# Editing a minibinder against a Parasutterella DUF2513 protein

The target was a DUF2513 domain-containing protein from Parasutterella, possibly a single domain of it. Its site combined helices, loops and a short stretch of strand.

Target sequence: MRLDWNLIRTILAHVEAETIKEFLQDMDSLSIWGEGKSPWERLDEKQKTLKSVLGHFEILLDAGILKNGQVTRRSDGSFEFWDFQGVYISMSGHDLLDALRDKTIWEKIKRMSKRSGVSLSWEFIKAAIPIAIQQALKNVS

Starting binder, 63 residues: GRYKVIVEIIKEGGVRYSFAEAEIDDKAVPPDGDLRDSKVLVRVKDAGFPEMEAQVVIFRPLN

Folding the sequences together gives this model.
Amino acid sequence: MRLDWNLIRTILAHVEAETIKEFLQDMDSLSIWGEGKSPWERLDEKQKTLKSVLGHFEILLDAGILKNGQVTRRSDGSFEFWDFQGVYISMSGHDLLDALRDKTIWEKIKRMSKRSGVSLSWEFIKAAIPIAIQQALKNVS
Amino acid sequence: GRYKVIVEIIKEGGVRYSFAEAEIDDKAVPPDGDLRDSKVLVRVKDAGFPEMEAQVVIFRPLN
């Protein structure tokens, strides 16, 4: 699964605001009935969106960016259960969220990745954040 | 026969839909596949919910 950093920012922001339950409920409440697209297409899109959101939660938990959440899978790899009551952002997760929200910092990090030819991974971003902050501080004078 | 279906799951906070497979009597199959007014129920395990009965709302042949 390719990482969606806009989705990661959205997830982290909802965890920070303690609105992750409402976020998931809003996603579930979208109707499959309507004009244009069949119910089959609409449900497929909803299922793909849900799988992407849960997969990102799973990665964020595995990386220690989020704490105290649960995601489990069945033996066929499908998602079985998830619980985000009491989920919170780690210190490194707050650093990531701050970087994703700051357009100047985030563009510097993306430019660093492009110039170096290094993929925009969590390990790269973690190393790049303090460098991008120091560069931004030099420009404040 | 055996059909791919969409089921309706009624839960706290609203309605959720899910894909499933079900055995449905071919004679009970309307031509447009719409079962929203029917009481065709199947047992499902949906992600994030315990196993439960859910109403089939639409179906199509597997092939």

Target I32, W33, P39, W40 and L43 formed a hydrophobic patch, covered mostly by residues from the binder's strands, including I6, Y17 and F19. Target D28 made salt bridges with binder K11 and R16, while target E80 and W82 met a binder loop.

All structures and effects on binding were predicted by a computational model, not measured in an experiment. Each step edited the parent sequence, meaning the best binder up to that point.

## Step 1: I6R, V15L, A47P

Together, I6R, V15L and A47P ranked far lower, and the start remained the parent sequence. The variant could not be placed reliably on the target. In the binder's first strand, I6 had rested against target I32, P39, W40 and L43, so burying a charge there was plausibly costly. Proline may also have distorted the loop beside target W82, while binder V15 had only grazed target D28.

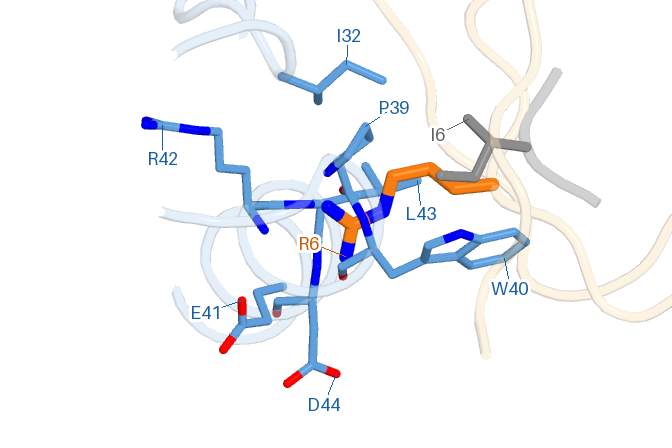
I6R laid onto the earlier design's pose near target I32, P39, W40 and L43, with the old side chain gray, the new one orange and target residues blue. The close-ups each come from a single predicted structure, whose polar contacts are dashed; the text goes by what most predictions agree on, which may be fewer bonds.

## Step 2: F59A

F59A was predicted to improve binding and entered the parent sequence. Both phenylalanine and alanine at this fourth-strand position only brushed target W40, so the contacts did not explain the gain.

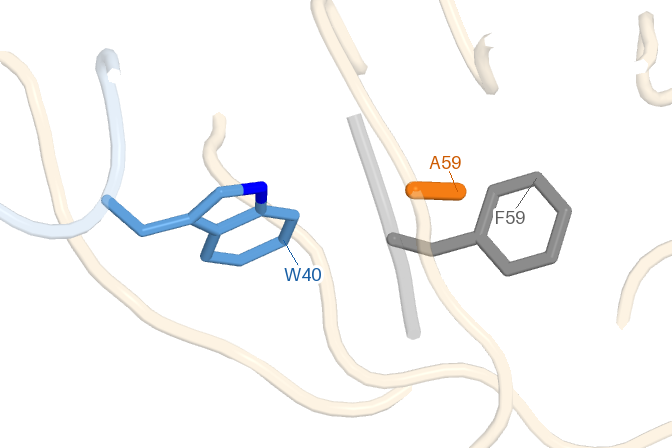
F59A beside target W40.

## Step 3: K11Y, R16Y, I58N

The ranking hardly moved with K11Y, R16Y and I58N, and they were dropped. Binder position 11 lost its salt bridge to target D28, while position 16 shifted from target W82, its partner in the parent sequence, to D28. Binder N58 gained a hydrogen bond to target W40 but left W33. Gains and losses may have cancelled.

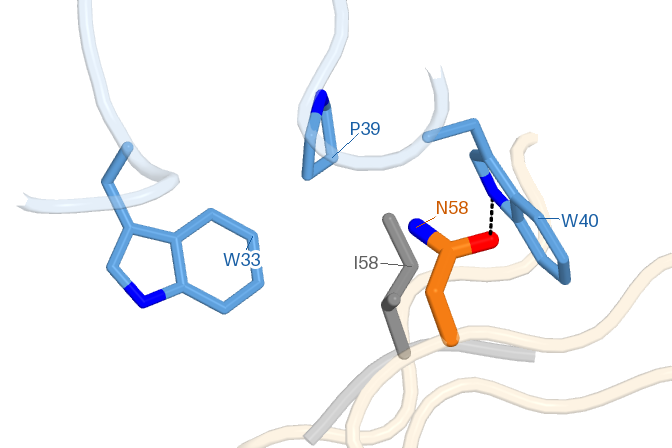
I58N with target W33, P39 and W40.

## Step 4: G13S, G48E, I58Y

With G13S, G48E and I58Y, the modelled interface deteriorated, and the parent sequence stood. Binder loop position 48 lost its backbone hydrogen bond to target E80, perhaps because the two glutamates repelled each other. The bridge from binder K11 to target D28 also disappeared. Binder Y58 added contact with target P39 and binder S13 stayed peripheral, but no edit's effect was isolated.

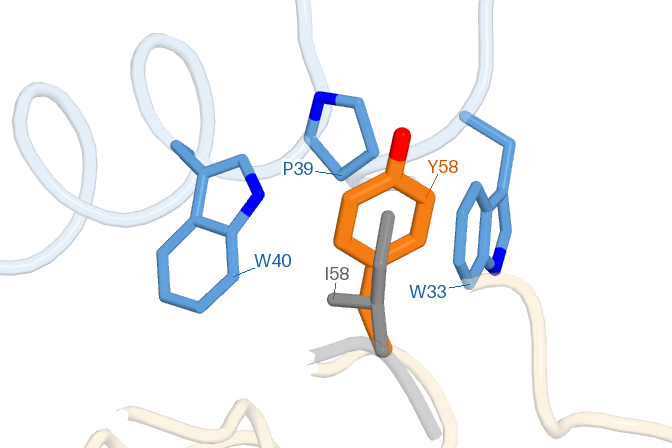
I58Y with target W33, P39 and W40.

## Step 5: Y17R, G48R, R60A

Y17R, G48R and R60A were predicted to impair binding severely and were discarded. No dependable binding arrangement emerged. Binder Y17 had covered target I32 and L43, a nonpolar surface probably ill suited to arginine. The other edits may have contributed by disturbing the backbone bond to target E80 and removing a long side chain from target W40.

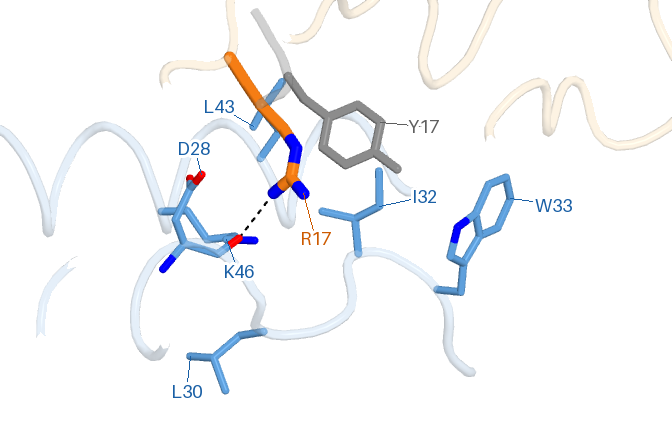
Y17R near target I32, W33 and L43.

## Step 6: G14R, R16Y, S18R

The variant with G14R, R16Y and S18R ranked far higher and became the parent sequence. All three sat in the binder's second strand. Where glycine had made no lasting contact, R14 formed a salt bridge with target D26 and hydrogen bonds to Q25 and S29. Binder Y16 lay against target D28 and S29 instead of W82.

Binder S18 had only skimmed target L43 and Q47, whereas R18 took over the bridge to target D28 from binder K11. Long, positive side chains plausibly suited this acidic helix, although the gain belonged to the three edits jointly.

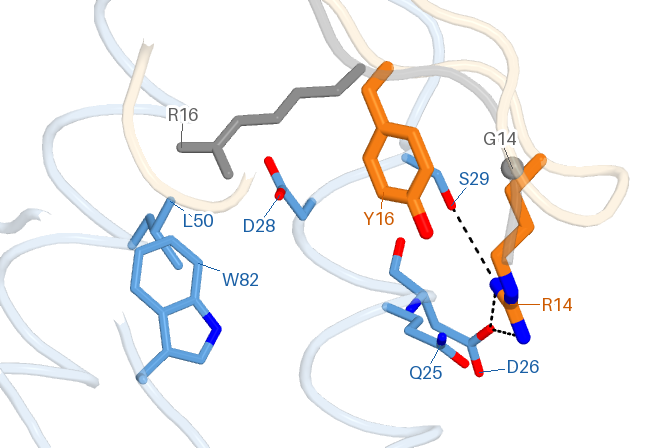
R16Y and G14R with target Q25, D26, D28 and S29.

## Step 7: A47M

A47M left predicted binding about the same and was not kept. Alanine in this binder loop had touched target W82, and methionine also reached L50, K51 and F79. The wider contact brought no evident benefit.

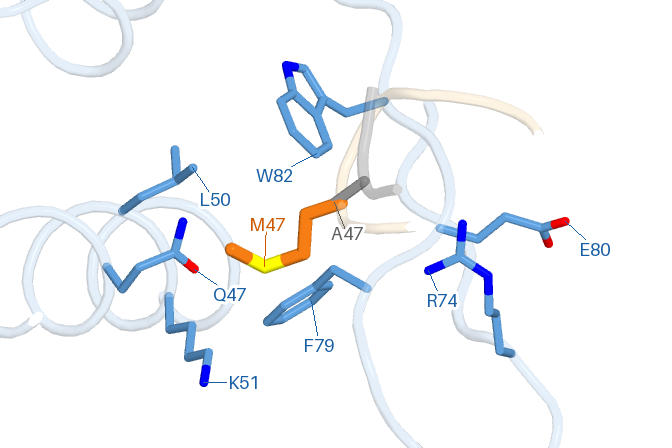
A47M among target L50, K51, F79 and W82.

## Step 8: D46A, G48N

D46A and G48N improved the modelled interface, and both were carried forward. Binder N48 kept the backbone bond to target E80, settled against F81 and W82, and hydrogen-bonded to the W82 backbone. Binder position 46 remained marginal to target R74, but binder K45 gained a backbone hydrogen bond to that residue despite their like charges. The new contacts, the removal of aspartate, or both could have helped.

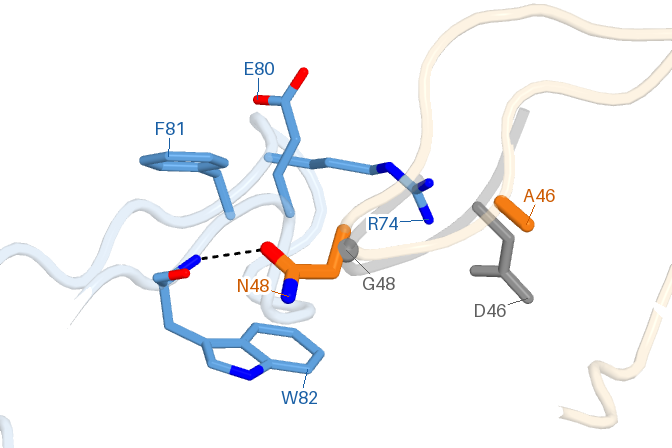
G48N and D46A with target R74, E80, F81 and W82.

## Step 9: F19L, R36K

F19L with R36K ranked level with the parent sequence, which was retained. In the binder's second strand, leucine kept phenylalanine's contacts with target W40 and L43 but lost D44 and Q47. Binder loop residue K36 leaned on target W33, as arginine had.

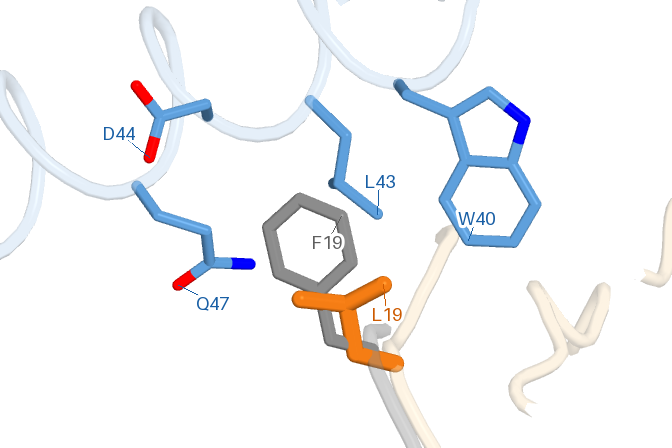
F19L with target W40, L43, D44 and Q47.

## Step 10: I58V, R60W

With I58V and R60W, predicted binding held steady, and neither was adopted. In the binder's fourth strand, V58 touched target W33 and P39 as well as W40, while binder W60 replaced arginine against target W40. A large aromatic ring apparently offered little extra in this pairing.

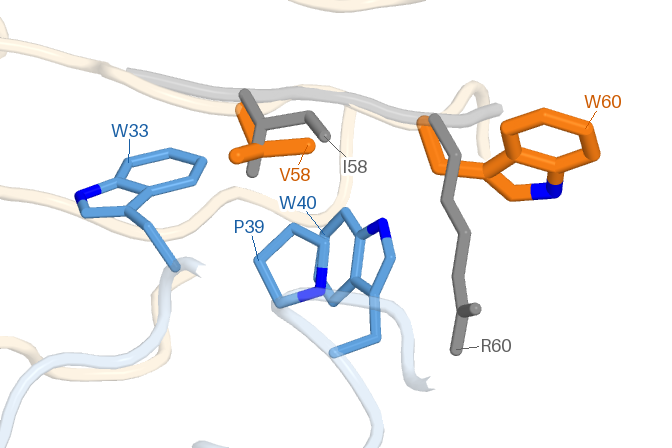
I58V and R60W beside target W33, P39 and W40.

## Step 11: F19L

On its own, F19L made no appreciable difference to the ranking and was set aside. Leucine again covered target W40 and L43 without reaching D44 or Q47, suggesting that those two outer contacts contributed little.

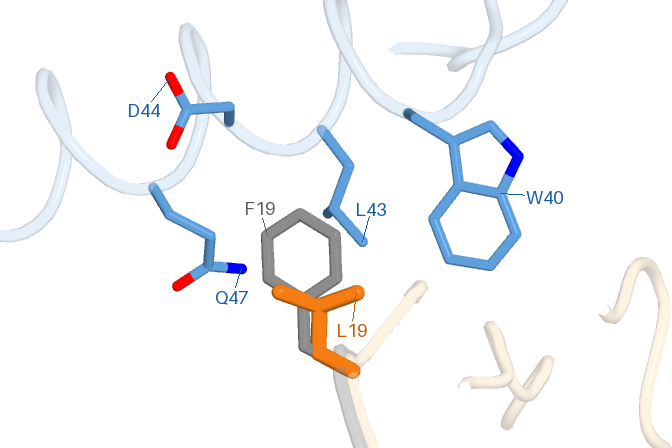
F19L alone, facing target W40, L43, D44 and Q47.

## Step 12: R36K

R36K alone was predicted to be roughly neutral for binding, leaving the parent sequence in place. Contact with target W33 persisted, probably because either long, positive side chain could lie along a tryptophan ring.

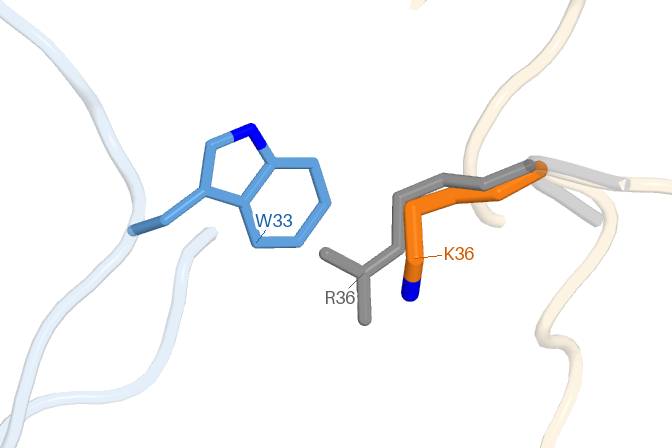
R36K beside target W33.

## Step 13: K4L, F19Y

After K4L and F19Y, the modelled interface neither improved nor deteriorated, and both were dropped. Binder L4 met target W40 as lysine had. Binder Y19 added hydrogen bonds to target D44 and the W40 backbone, but left Q47. The new bonds may only have repaid the cost of removing water from the polar groups.

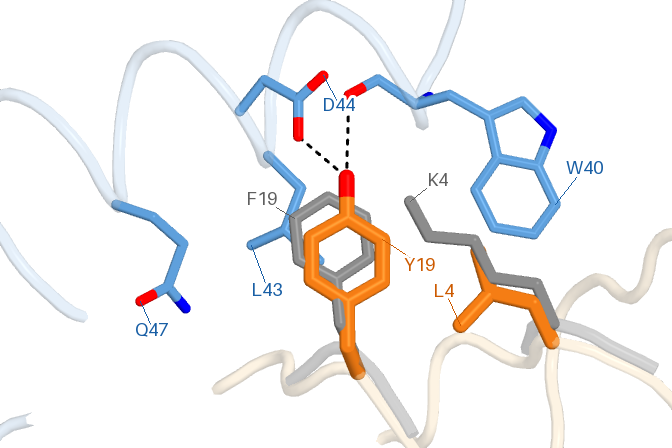
F19Y and K4L with target W40, L43, D44 and Q47.

## Step 14: E12K

E12K ranked about the same and was not taken up. The glutamate in this binder loop had scarcely reached target Q25, and lysine found no stable partner. The charge reversal was probably too peripheral to matter.

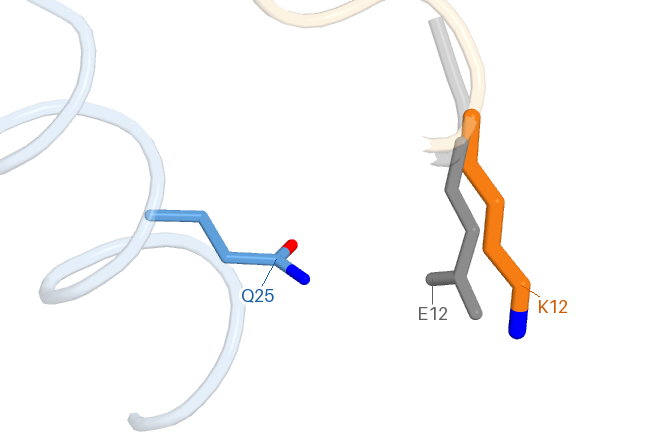
E12K near target Q25.

## Step 15: R14K, N48G

R14K and N48G produced no clear change in predicted binding, so the parent sequence stayed. Binder K14 preserved the salt bridge to target D26 but not the hydrogen bond to S29. Binder G48 kept only the backbone bond to target E80. Unless the edits offset each other, asparagine's extra contacts mattered less than step 8 might have suggested.

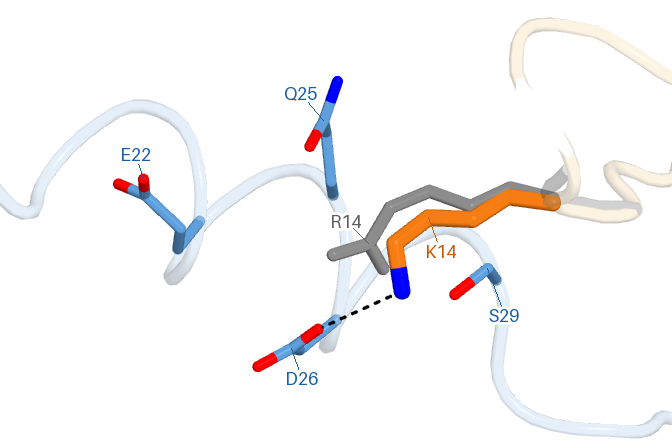
R14K with target E22, Q25, D26 and S29.

## Step 16: V15Y, N48Y

The pair V15Y and N48Y ranked alongside the parent sequence and did not replace it. Binder position 15 remained at the fringe, near target D28 and S29. Binder Y48 held the backbone bond to target E80 and the contacts with F81 and W82, losing the hydrogen bond to W82 at no apparent cost.

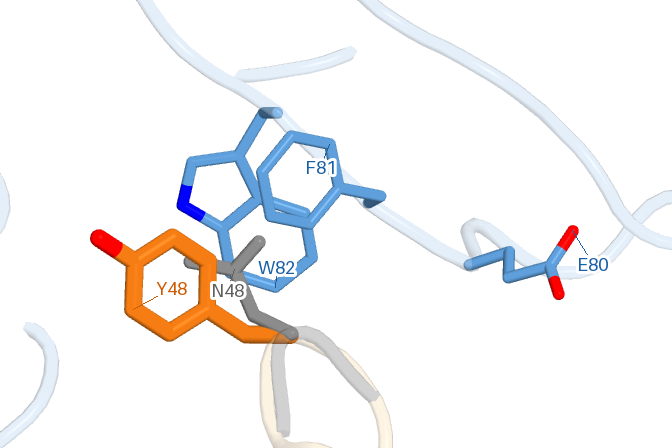
N48Y with target E80, F81 and W82.

## The best design and what the predictions favored

The step 8 design ranked highest overall, far above the start. It carried G14R, R16Y, S18R, D46A, G48N and F59A.

Final sequence: GRYKVIVEIIKEGRVYYRFAEAEIDDKAVPPDGDLRDSKVLVRVKAANFPEMEAQVVIARPLN

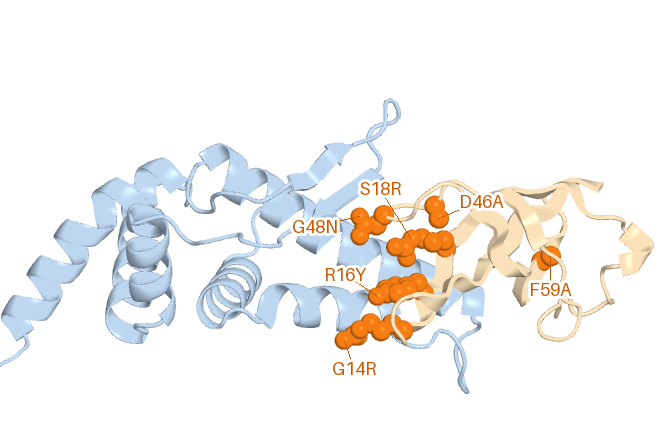
The final complex, with the target pale blue, the binder pale orange and side chains that differ from the start as orange spheres.

The predictions favored hydrophobic cover over target I32, P39, W40 and L43, supplied by binder I6, Y17 and a phenylalanine, leucine or tyrosine at 19. Around target W33 and W40, binder position 36 accepted arginine or lysine, and positions 4, 58 and 60 tolerated some substitution.

At the target's acidic helix, they favored arginine or lysine at binder position 14 for target D26, together with binder Y16 and R18 for target D28. Binder position 48 could be glycine, asparagine or tyrosine, all of which kept the backbone bond to target E80. Alanine was preferred to phenylalanine at binder position 59, for reasons the contacts left open.

The changes to avoid, all inferred from combined edits, were arginine at binder positions 6 or 17 on the hydrophobic patch and a charged side chain at position 48.